# Reading a minibinder interface, mutant by mutant

The target was an XRE-type DNA-binding protein from Gammaproteobacteria, possibly a single domain of it. Its binding site was formed by helices and neighbouring loops, with a mixture of nonpolar, polar and charged side chains.

Target sequence: MNTQNIFELLTDDPVEYTLNSLKAKLAIALVELIREKGWTQTATAEQLQISQPRVSNLVRGKLDKFSIDALLSMLVRTGYKIDSTFDPSNSSIPLTMEVKKGR

Starting minibinder, 64 residues: MEEILELLKKALQQEQDAANTKRDKLIIVFFFQDMVKNRPAYSDKLIERFDKFADKVRIEIEAQ

A model of the two together, with the target as the first chain:
């Protein structure tokens, strides 16, 4: 019931679904970091190198002004590392990408 | 439409209620907000009203 109704309400495009799902996860990782650090809006803007209005949009989930590239950049600026492997001889898992805290 | 808005609200509520962690609930809220905003068939008024509802749901989750 829920799956079919949600599909009709949101999208049937697997590219859009996949990319927006990833985008939401990246944004929540940033929001959790902001909360963990206890940063003010001003400090967050400085740390992420974005304006204070964009910080407000980020924490409120208004992600239409953020690209996946921008979210990844902010994660790296705050200390996350992106490790990836590509092994086409591994037929089941030829590509991995891990977004990990640097410590 | 009020009917579409109520369906969207109900879908968001059902999906986040079914999620096991606060983190997953918030991911679902952010996902819904962005997906609804990206639907060309939805009016700006519908999107704005849904965003207000999503804000309320997010705040409730954060308070848990």
């Amino acid at each position: 019931m829920n799956t079919q109704n949600i599909f009709e309400l949101l999208t049937d495009d697997p590219v859009e679904y996949t990319l927006n799902s990833l985008k939401a996860k990246l944004a929540i990782a940033l929001v959790e970091l902001i909360r963990e650090k206890g940063w003010t809006q001003t400090a967050t803007a400085e740390q992420l190198q974005i304006s204070q209005p964009r910080v407000s949009n980020l924490v409120r989930g208004k992600l239409d002004k953020f690209s996946i590239d921008a979210l990844l950049s902010m994660l790296v600026r705050t200390g996350y590392k992106i490790d990836s492997t590509f092994d086409p001889s591994n037929s089941s898992i030829p590509l991995t990408m891990e977004v990990k805290k640097g410590r | 439409m009020e009917e579409i808005l109520e369906l969207l609200k109900k879908a968001l509520q059902q999906e986040q209620d079914a999620a096991n962690t606060k983190r997953d609930k918030l991911i679902i809220v952010f996902f819904f907000q962005d997906m609804v905003k990206n639907r060309p068939a939805y009016s700006d008024k519908l999107i704005e009203r849904f965003d207000k509802f999503a804000d309320k749901v997010r705040i409730e989750i954060e308070a848990q």

Every structure and binding effect described here was predicted by computation, not measured. Each mutant was made from, and compared with, the reference, meaning the best design up to that point. All mutations were in the binder.

## 1. F30N and F32W

In the binder's second helix, Phe30 lay against target Ala27, Ile28, Val31, Arg60, Gly61 and Leu63, while Phe32 touched target Leu10. Predicted affinity for F30N with F32W was severely compromised.

The mutant could not be placed reliably on the target. A small polar amide may have been a poor substitute for the ring at position 30, but this pair alone could not assign blame.

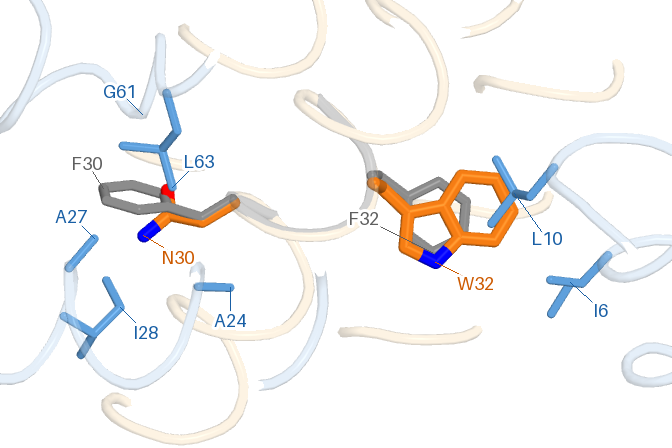
F30N and F32W overlaid on the reference near target Leu10, Ile28 and Leu63, with old side chains gray, new ones orange and target residues blue. Dashes in these pictures mark polar contacts in a single prediction; the text counts only contacts that most of the models share.

## 2. L26V

Binder Leu26, in the second helix, only grazed target Ile28. The L26V mutant showed far poorer predicted binding.

No dependable complex emerged, and so slight a contact hardly explained the loss. Valine branches close to the backbone and favors helices less than leucine does, which may have mattered.

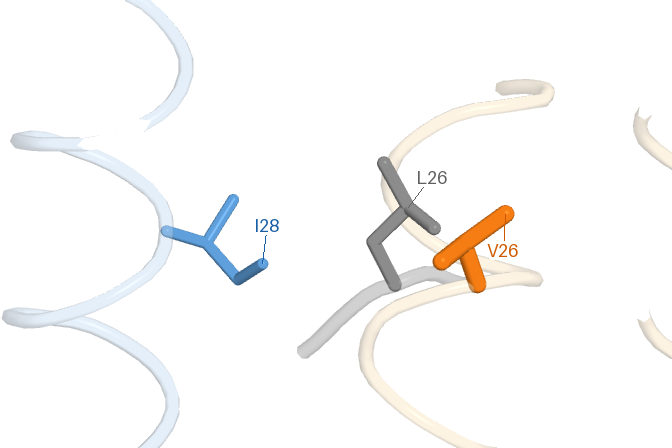
L26V beside target Ile28.

## 3. D34F

Binder Asp34, also in the second helix, formed a salt bridge with target Lys23 and touched target Leu63. In predicted binding, the D34F mutant fell far short of the reference.

Its position on the target was uncertain. The mutation removed a charge, but it also introduced a large, rigid ring, which may not have fitted the available space.

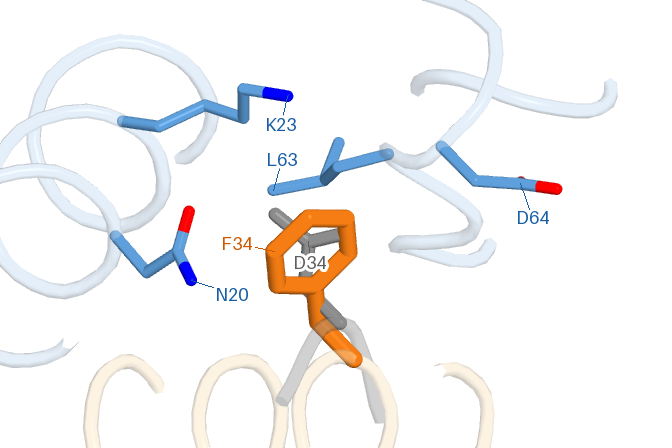
D34F among target Asn20, Lys23, Leu63 and Asp64.

## 4. F32M

Binder Phe32 rested against target Leu10. Judged against the reference, the F32M mutant's modelled hold was neither firmer nor looser, and the starting design stayed in place.

Met32 only brushed target Leu10. Binder Asp34 gained a hydrogen bond to the backbone of target Asp64, while binder Gln33 lost its contacts with target Arg60 and Gly61. These shifts may have roughly cancelled.

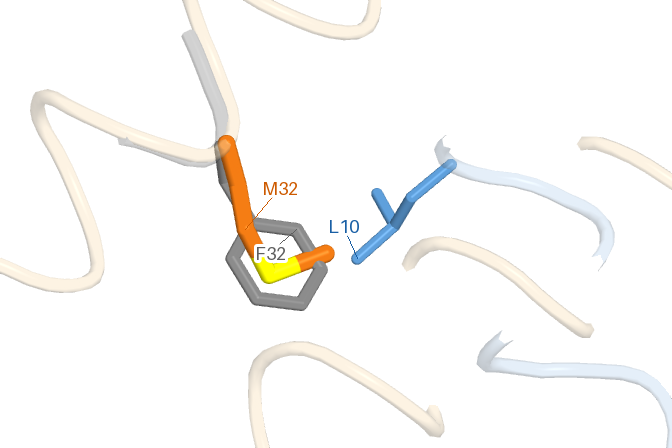
F32M next to target Leu10.

## 5. F32W

F32W, now alone, enlarged the binder ring that touched target Leu10. It was expected to improve binding, and the mutant became the reference.

Trp32 reached target Ile6 as well as Leu10, although binder Gln33 no longer rested on target Gly61. The broader indole probably covered more of this nonpolar patch. The result also pointed to F30N as the harmful mutation in the first mutant.

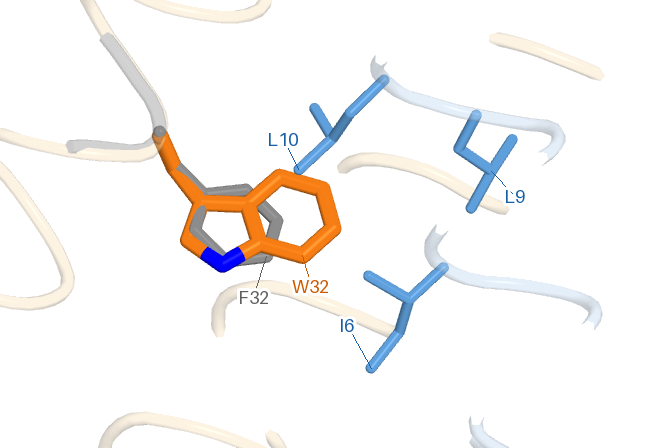
F32W with target Ile6, Leu9 and Leu10.

## 6. F31G

Binder Phe31, in the second helix, sat among target Leu10, Tyr17, Asn20 and Ser21. Computed affinity for F31G was greatly compromised.

Gly31 made only glancing contact with target Asn20 and Ala24, and binder Met35 lost touch with target Glu16. Glycine has no side chain, so it likely left a cavity and may also have loosened the helix.

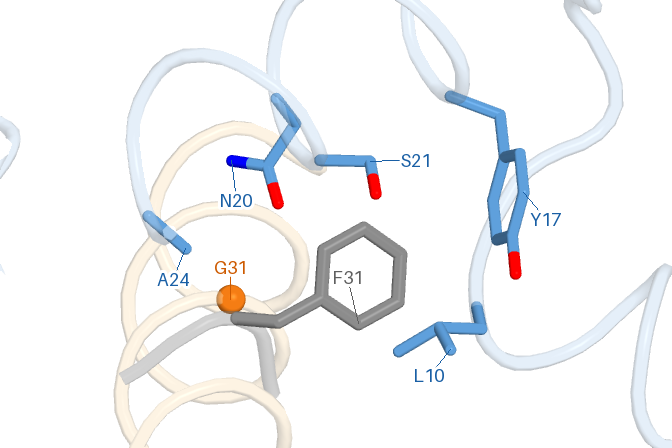
F31G among target Leu10, Tyr17, Asn20, Ser21 and Ala24.

## 7. F30I and M35V

Binder Phe30 occupied the pocket around target Ile28 and Gly61. Further along the helix, Met35 contacted target Leu10, Thr11, Glu16 and Asn20. The mutant with F30I and M35V showed much poorer modelled binding.

No trustworthy arrangement of the two chains was found. Both replacements were shorter and branched near the backbone, so either could have left its site underfilled. Their effects could not be separated.

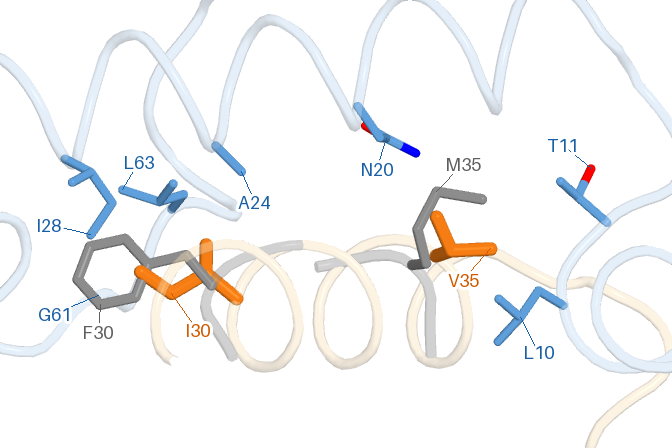
F30I and M35V near target Leu10, Thr11, Asn20, Ile28 and Gly61.

## 8. R39W

From a binder loop, Arg39 hydrogen-bonded to the backbone of target Leu9 and Leu10 and leaned on the latter. The R39W mutant greatly underperformed the reference in predicted binding.

Its contacts could not be read with confidence. Arginine offers several hydrogen-bond donors on a flexible arm, and a rigid indole probably could not meet the target backbone in the same way.

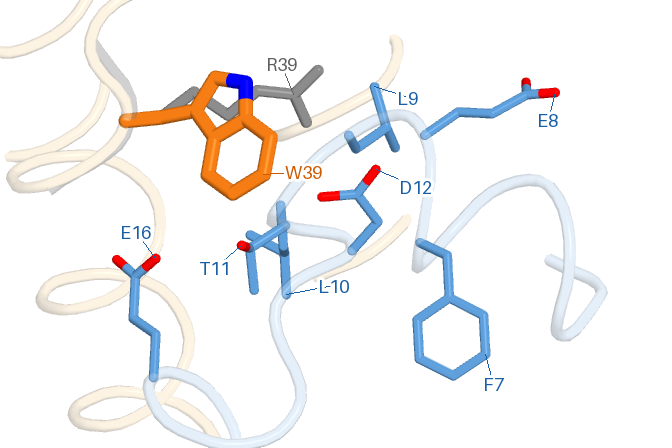
R39W overlaid on the reference near target Leu9, Leu10, Thr11 and Glu16.

## 9. L8F

Leu8, in the binder's first helix, lay against target Leu9. Compared with the reference, the L8F mutant's computed hold was far looser.

The bound geometry was unresolved. Both side chains are hydrophobic, so shape was the likelier problem: the ring may have crowded the target or the binder's own helices.

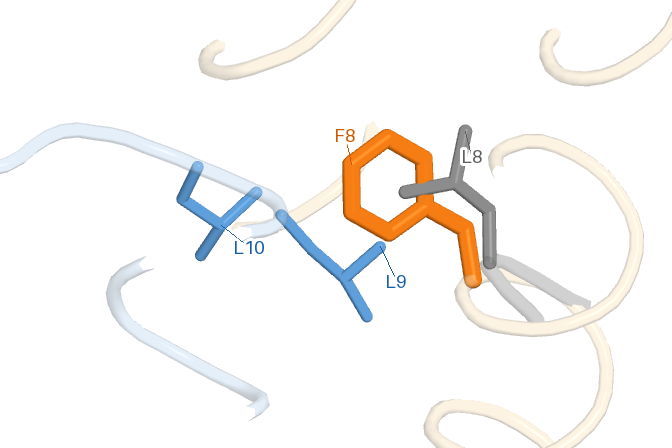
L8F overlaid on the reference beside target Leu9 and Leu10.

## 10. E15M and Y42N

Binder Glu15, in the first helix, touched target Ile6, and binder Tyr42, in a loop, hydrogen-bonded to the backbone of target Leu9. Together, E15M and Y42N were expected to weaken binding sharply.

Neither new residue kept a consistent target contact, and binder Leu8 parted from target Leu9. Asparagine may have been too short to replace tyrosine's hydrogen bond, though neither mutation was tested alone.

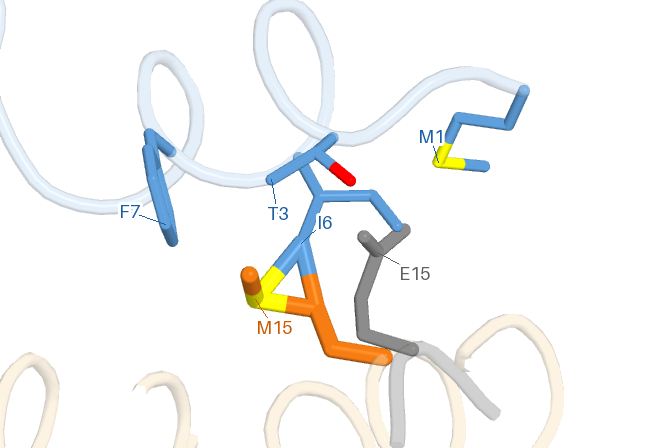
E15M near target Met1, Thr3, Ile6 and Phe7.

## 11. L26W

In the reference, binder Leu26 lightly brushed target Ile28 and Arg35. Predicted affinity for L26W was heavily compromised.

No reliable placement was available to explain why. With both the smaller valine and the larger tryptophan faring poorly, leucine's particular shape seemed to matter more than its sparse contacts suggested.

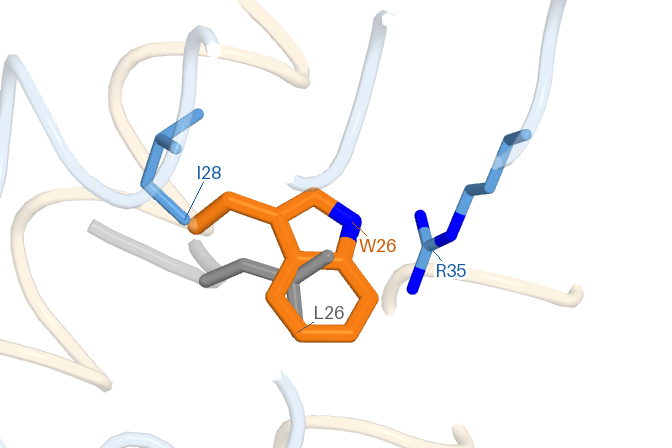
L26W beside target Ile28 and Arg35.

## 12. D34I

D34I replaced the binder aspartate that paired with target Lys23 and touched target Leu63. The mutant showed better predicted binding and became the reference, now carrying F32W and D34I.

Ile34 nestled among target Asn20, Lys23, Ala24 and Leu63, and binder Gln33 regained target Gly61. The Lys23 salt bridge disappeared, as did those from binder Lys37 and Asp51 to target Asp64 and Lys62, and binder Phe30 lost target Leu63. Compact nonpolar packing apparently outweighed these losses, in a space that phenylalanine may have overfilled.

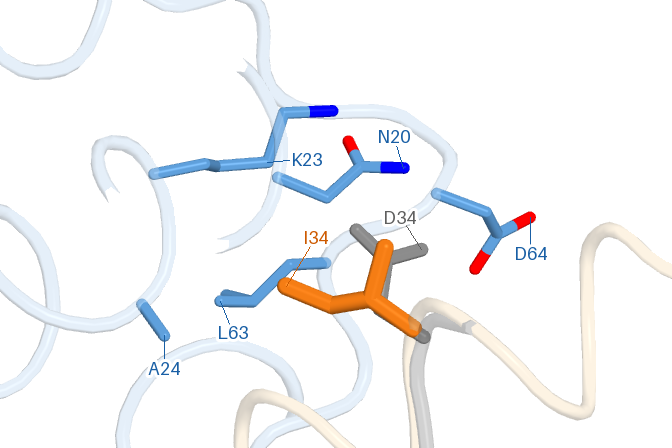
D34I among target Asn20, Lys23, Ala24, Leu63 and Asp64.

## 13. I27L and Q33Y

In the binder's second helix, Ile27 contacted target Lys25 and Ile28, while Gln33 touched target Gly61 and hydrogen-bonded to the backbone of target Arg60. With I27L and Q33Y, modelled binding fell far below that of the reference.

Leu27 added target Ala24. Tyr33 lost the backbone bond but met target Gly61 and Lys62 and hydrogen-bonded to target Asp64. Elsewhere, binder Leu7, Leu26 and Phe30 lost target Leu9, Ile28 and Ala24, respectively. Either mutation may have shifted the binder, gaining local contacts at the expense of the wider fit.

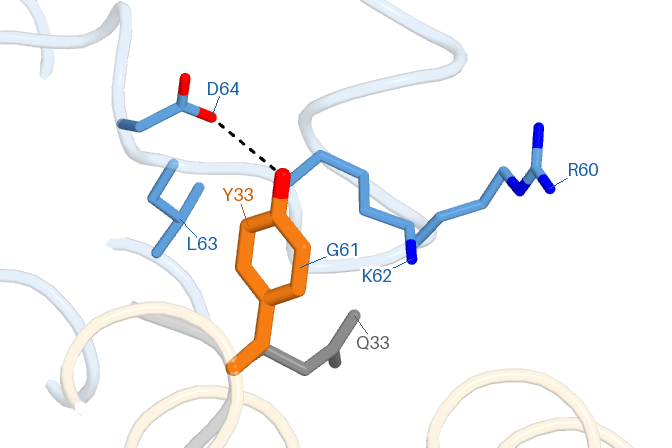
Q33Y near target Arg60, Gly61, Lys62 and Asp64.

## 14. F31L and R39G

Binder Phe31 now touched target Tyr17, Asn20 and Ser21. Binder Arg39 contacted target Leu10 and Thr11, hydrogen-bonded to the former's backbone and formed a salt bridge with target Glu16. With F31L and R39G, the predicted hold was much looser than the reference's.

No convincing complex was obtained. Both mutations trimmed side chains at positions that had already appeared sensitive, so either or both could have been responsible.

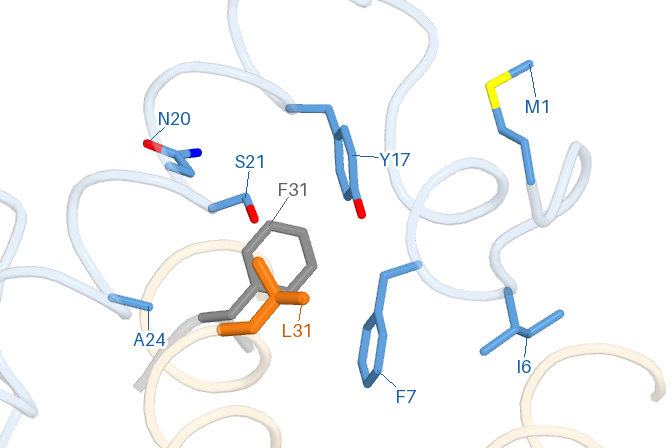
F31L near target Tyr17, Asn20, Ser21 and Ala24.

## 15. Q33M

Binder Gln33 bonded to the backbone of target Arg60 and lay against target Gly61. Q33M was expected to weaken binding greatly.

The mutant's docking was uncertain. Methionine cannot reproduce the amide's hydrogen bond, and in this sequence perhaps nothing compensated for its loss.

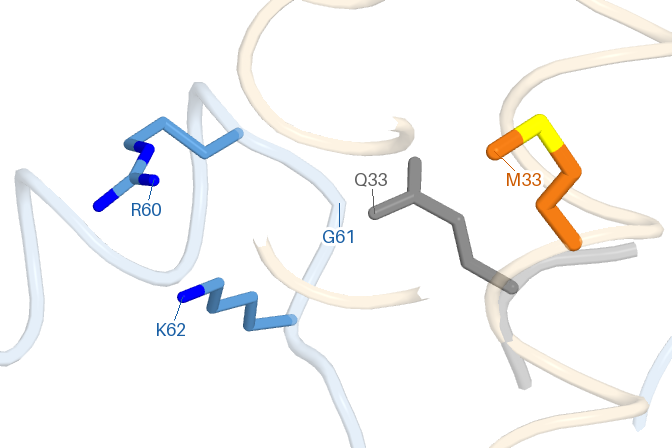
Q33M overlaid on the reference near target Arg60, Gly61 and Lys62.

## 16. Q16V and Q33M

Binder Gln16, in the first helix, had no lasting target contact, whereas binder Gln33 engaged target Arg60 and Gly61. Predicted affinity for Q16V with Q33M was improved, and both mutations joined the reference.

Met33 touched target Gly61 without the backbone bond, binder Arg39 lost target Thr11, and Val16 made no regular contact either. Adding Q16V had reversed the outcome of Q33M, but the contacts did not explain how. An effect on the binder's own packing was possible, and Q16V was never tested alone.

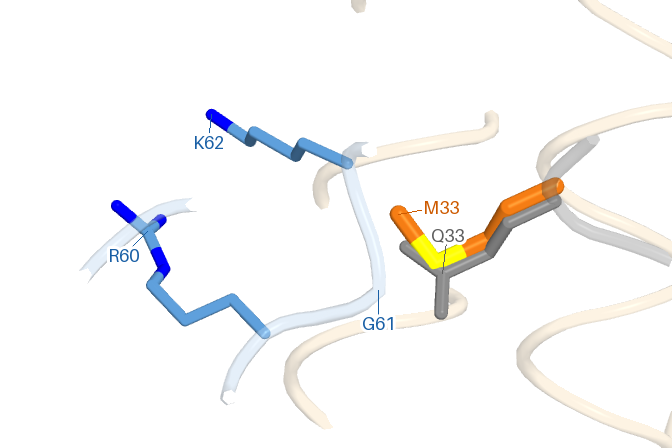
Q33M with target Arg60, Gly61 and Lys62.

## 17. F30L

Binder Phe30 was surrounded by target Ala24, Ala27, Ile28, Val31, Arg60 and Gly61. The F30L mutant showed far poorer computed binding and was not kept.

Leu30 retained only target Ile28 and Gly61. Binder Met35 gained target Tyr17, and binder Lys37 recovered its salt bridge with target Asp64, but these did not compensate. The pocket probably needed the breadth of a ring as well as hydrophobicity.

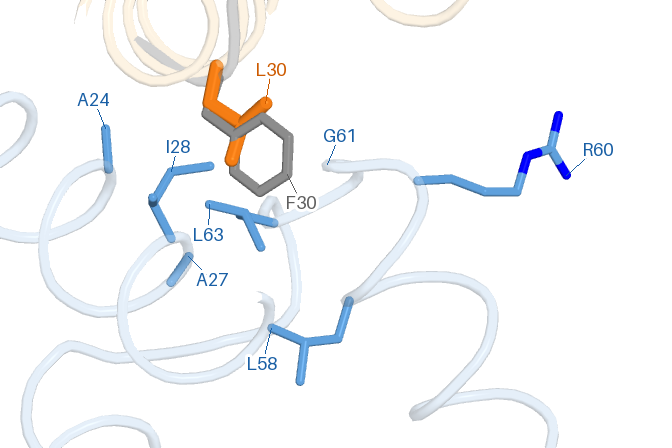
F30L among target Ala24, Ala27, Ile28, Arg60 and Gly61.

## The final design and what the target favored

The best design was mutant 16, carrying Q16V, F32W, Q33M and D34I. Its interface was modelled with confidence, and its predicted binding was far better than that of the start.

Final sequence: MEEILELLKKALQQEVDAANTKRDKLIIVFFWMIMVKNRPAYSDKLIERFDKFADKVRIEIEAQ

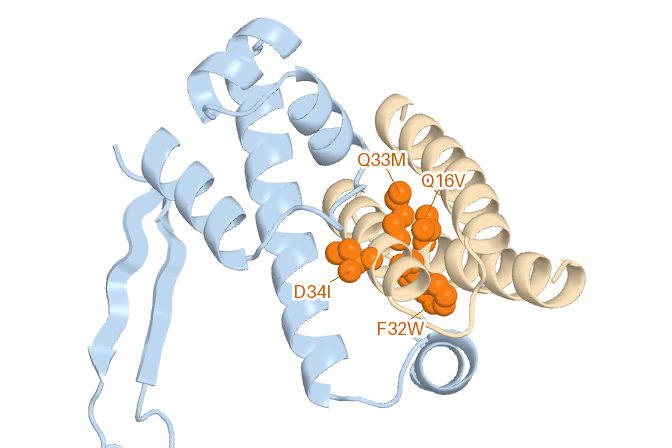
The whole final complex, with the target pale blue, the binder pale orange and side chains that differ from the start as orange spheres.

The predictions favored a largely hydrophobic second helix at the centre of the interface. Binder Phe30 filled the pocket between target Ile28 and Gly61, binder Phe31 lay by target Tyr17, Asn20 and Ser21, and binder Trp32 covered target Asn5, Leu9 and Leu10. Beside these rings, position 34 did best with a compact isoleucine against target Lys23 and Leu63. Binder Ile27 and Met35 extended the nonpolar surface, although they were mutated only in pairs. Methionine at 33 was favored only alongside valine at 16.

Around this centre, the predictions favored leucines at binder positions 8 and 26, and long hydrogen-bonding side chains reaching the backbone of target Leu9 and Leu10: binder Arg39 and, less certainly, Tyr42. They disfavored shrinking the rings at 30 and 31, and placing bulky aromatics at 8, 26, 34 or 39. Added hydrophobic surface appeared to help only where its shape suited the space.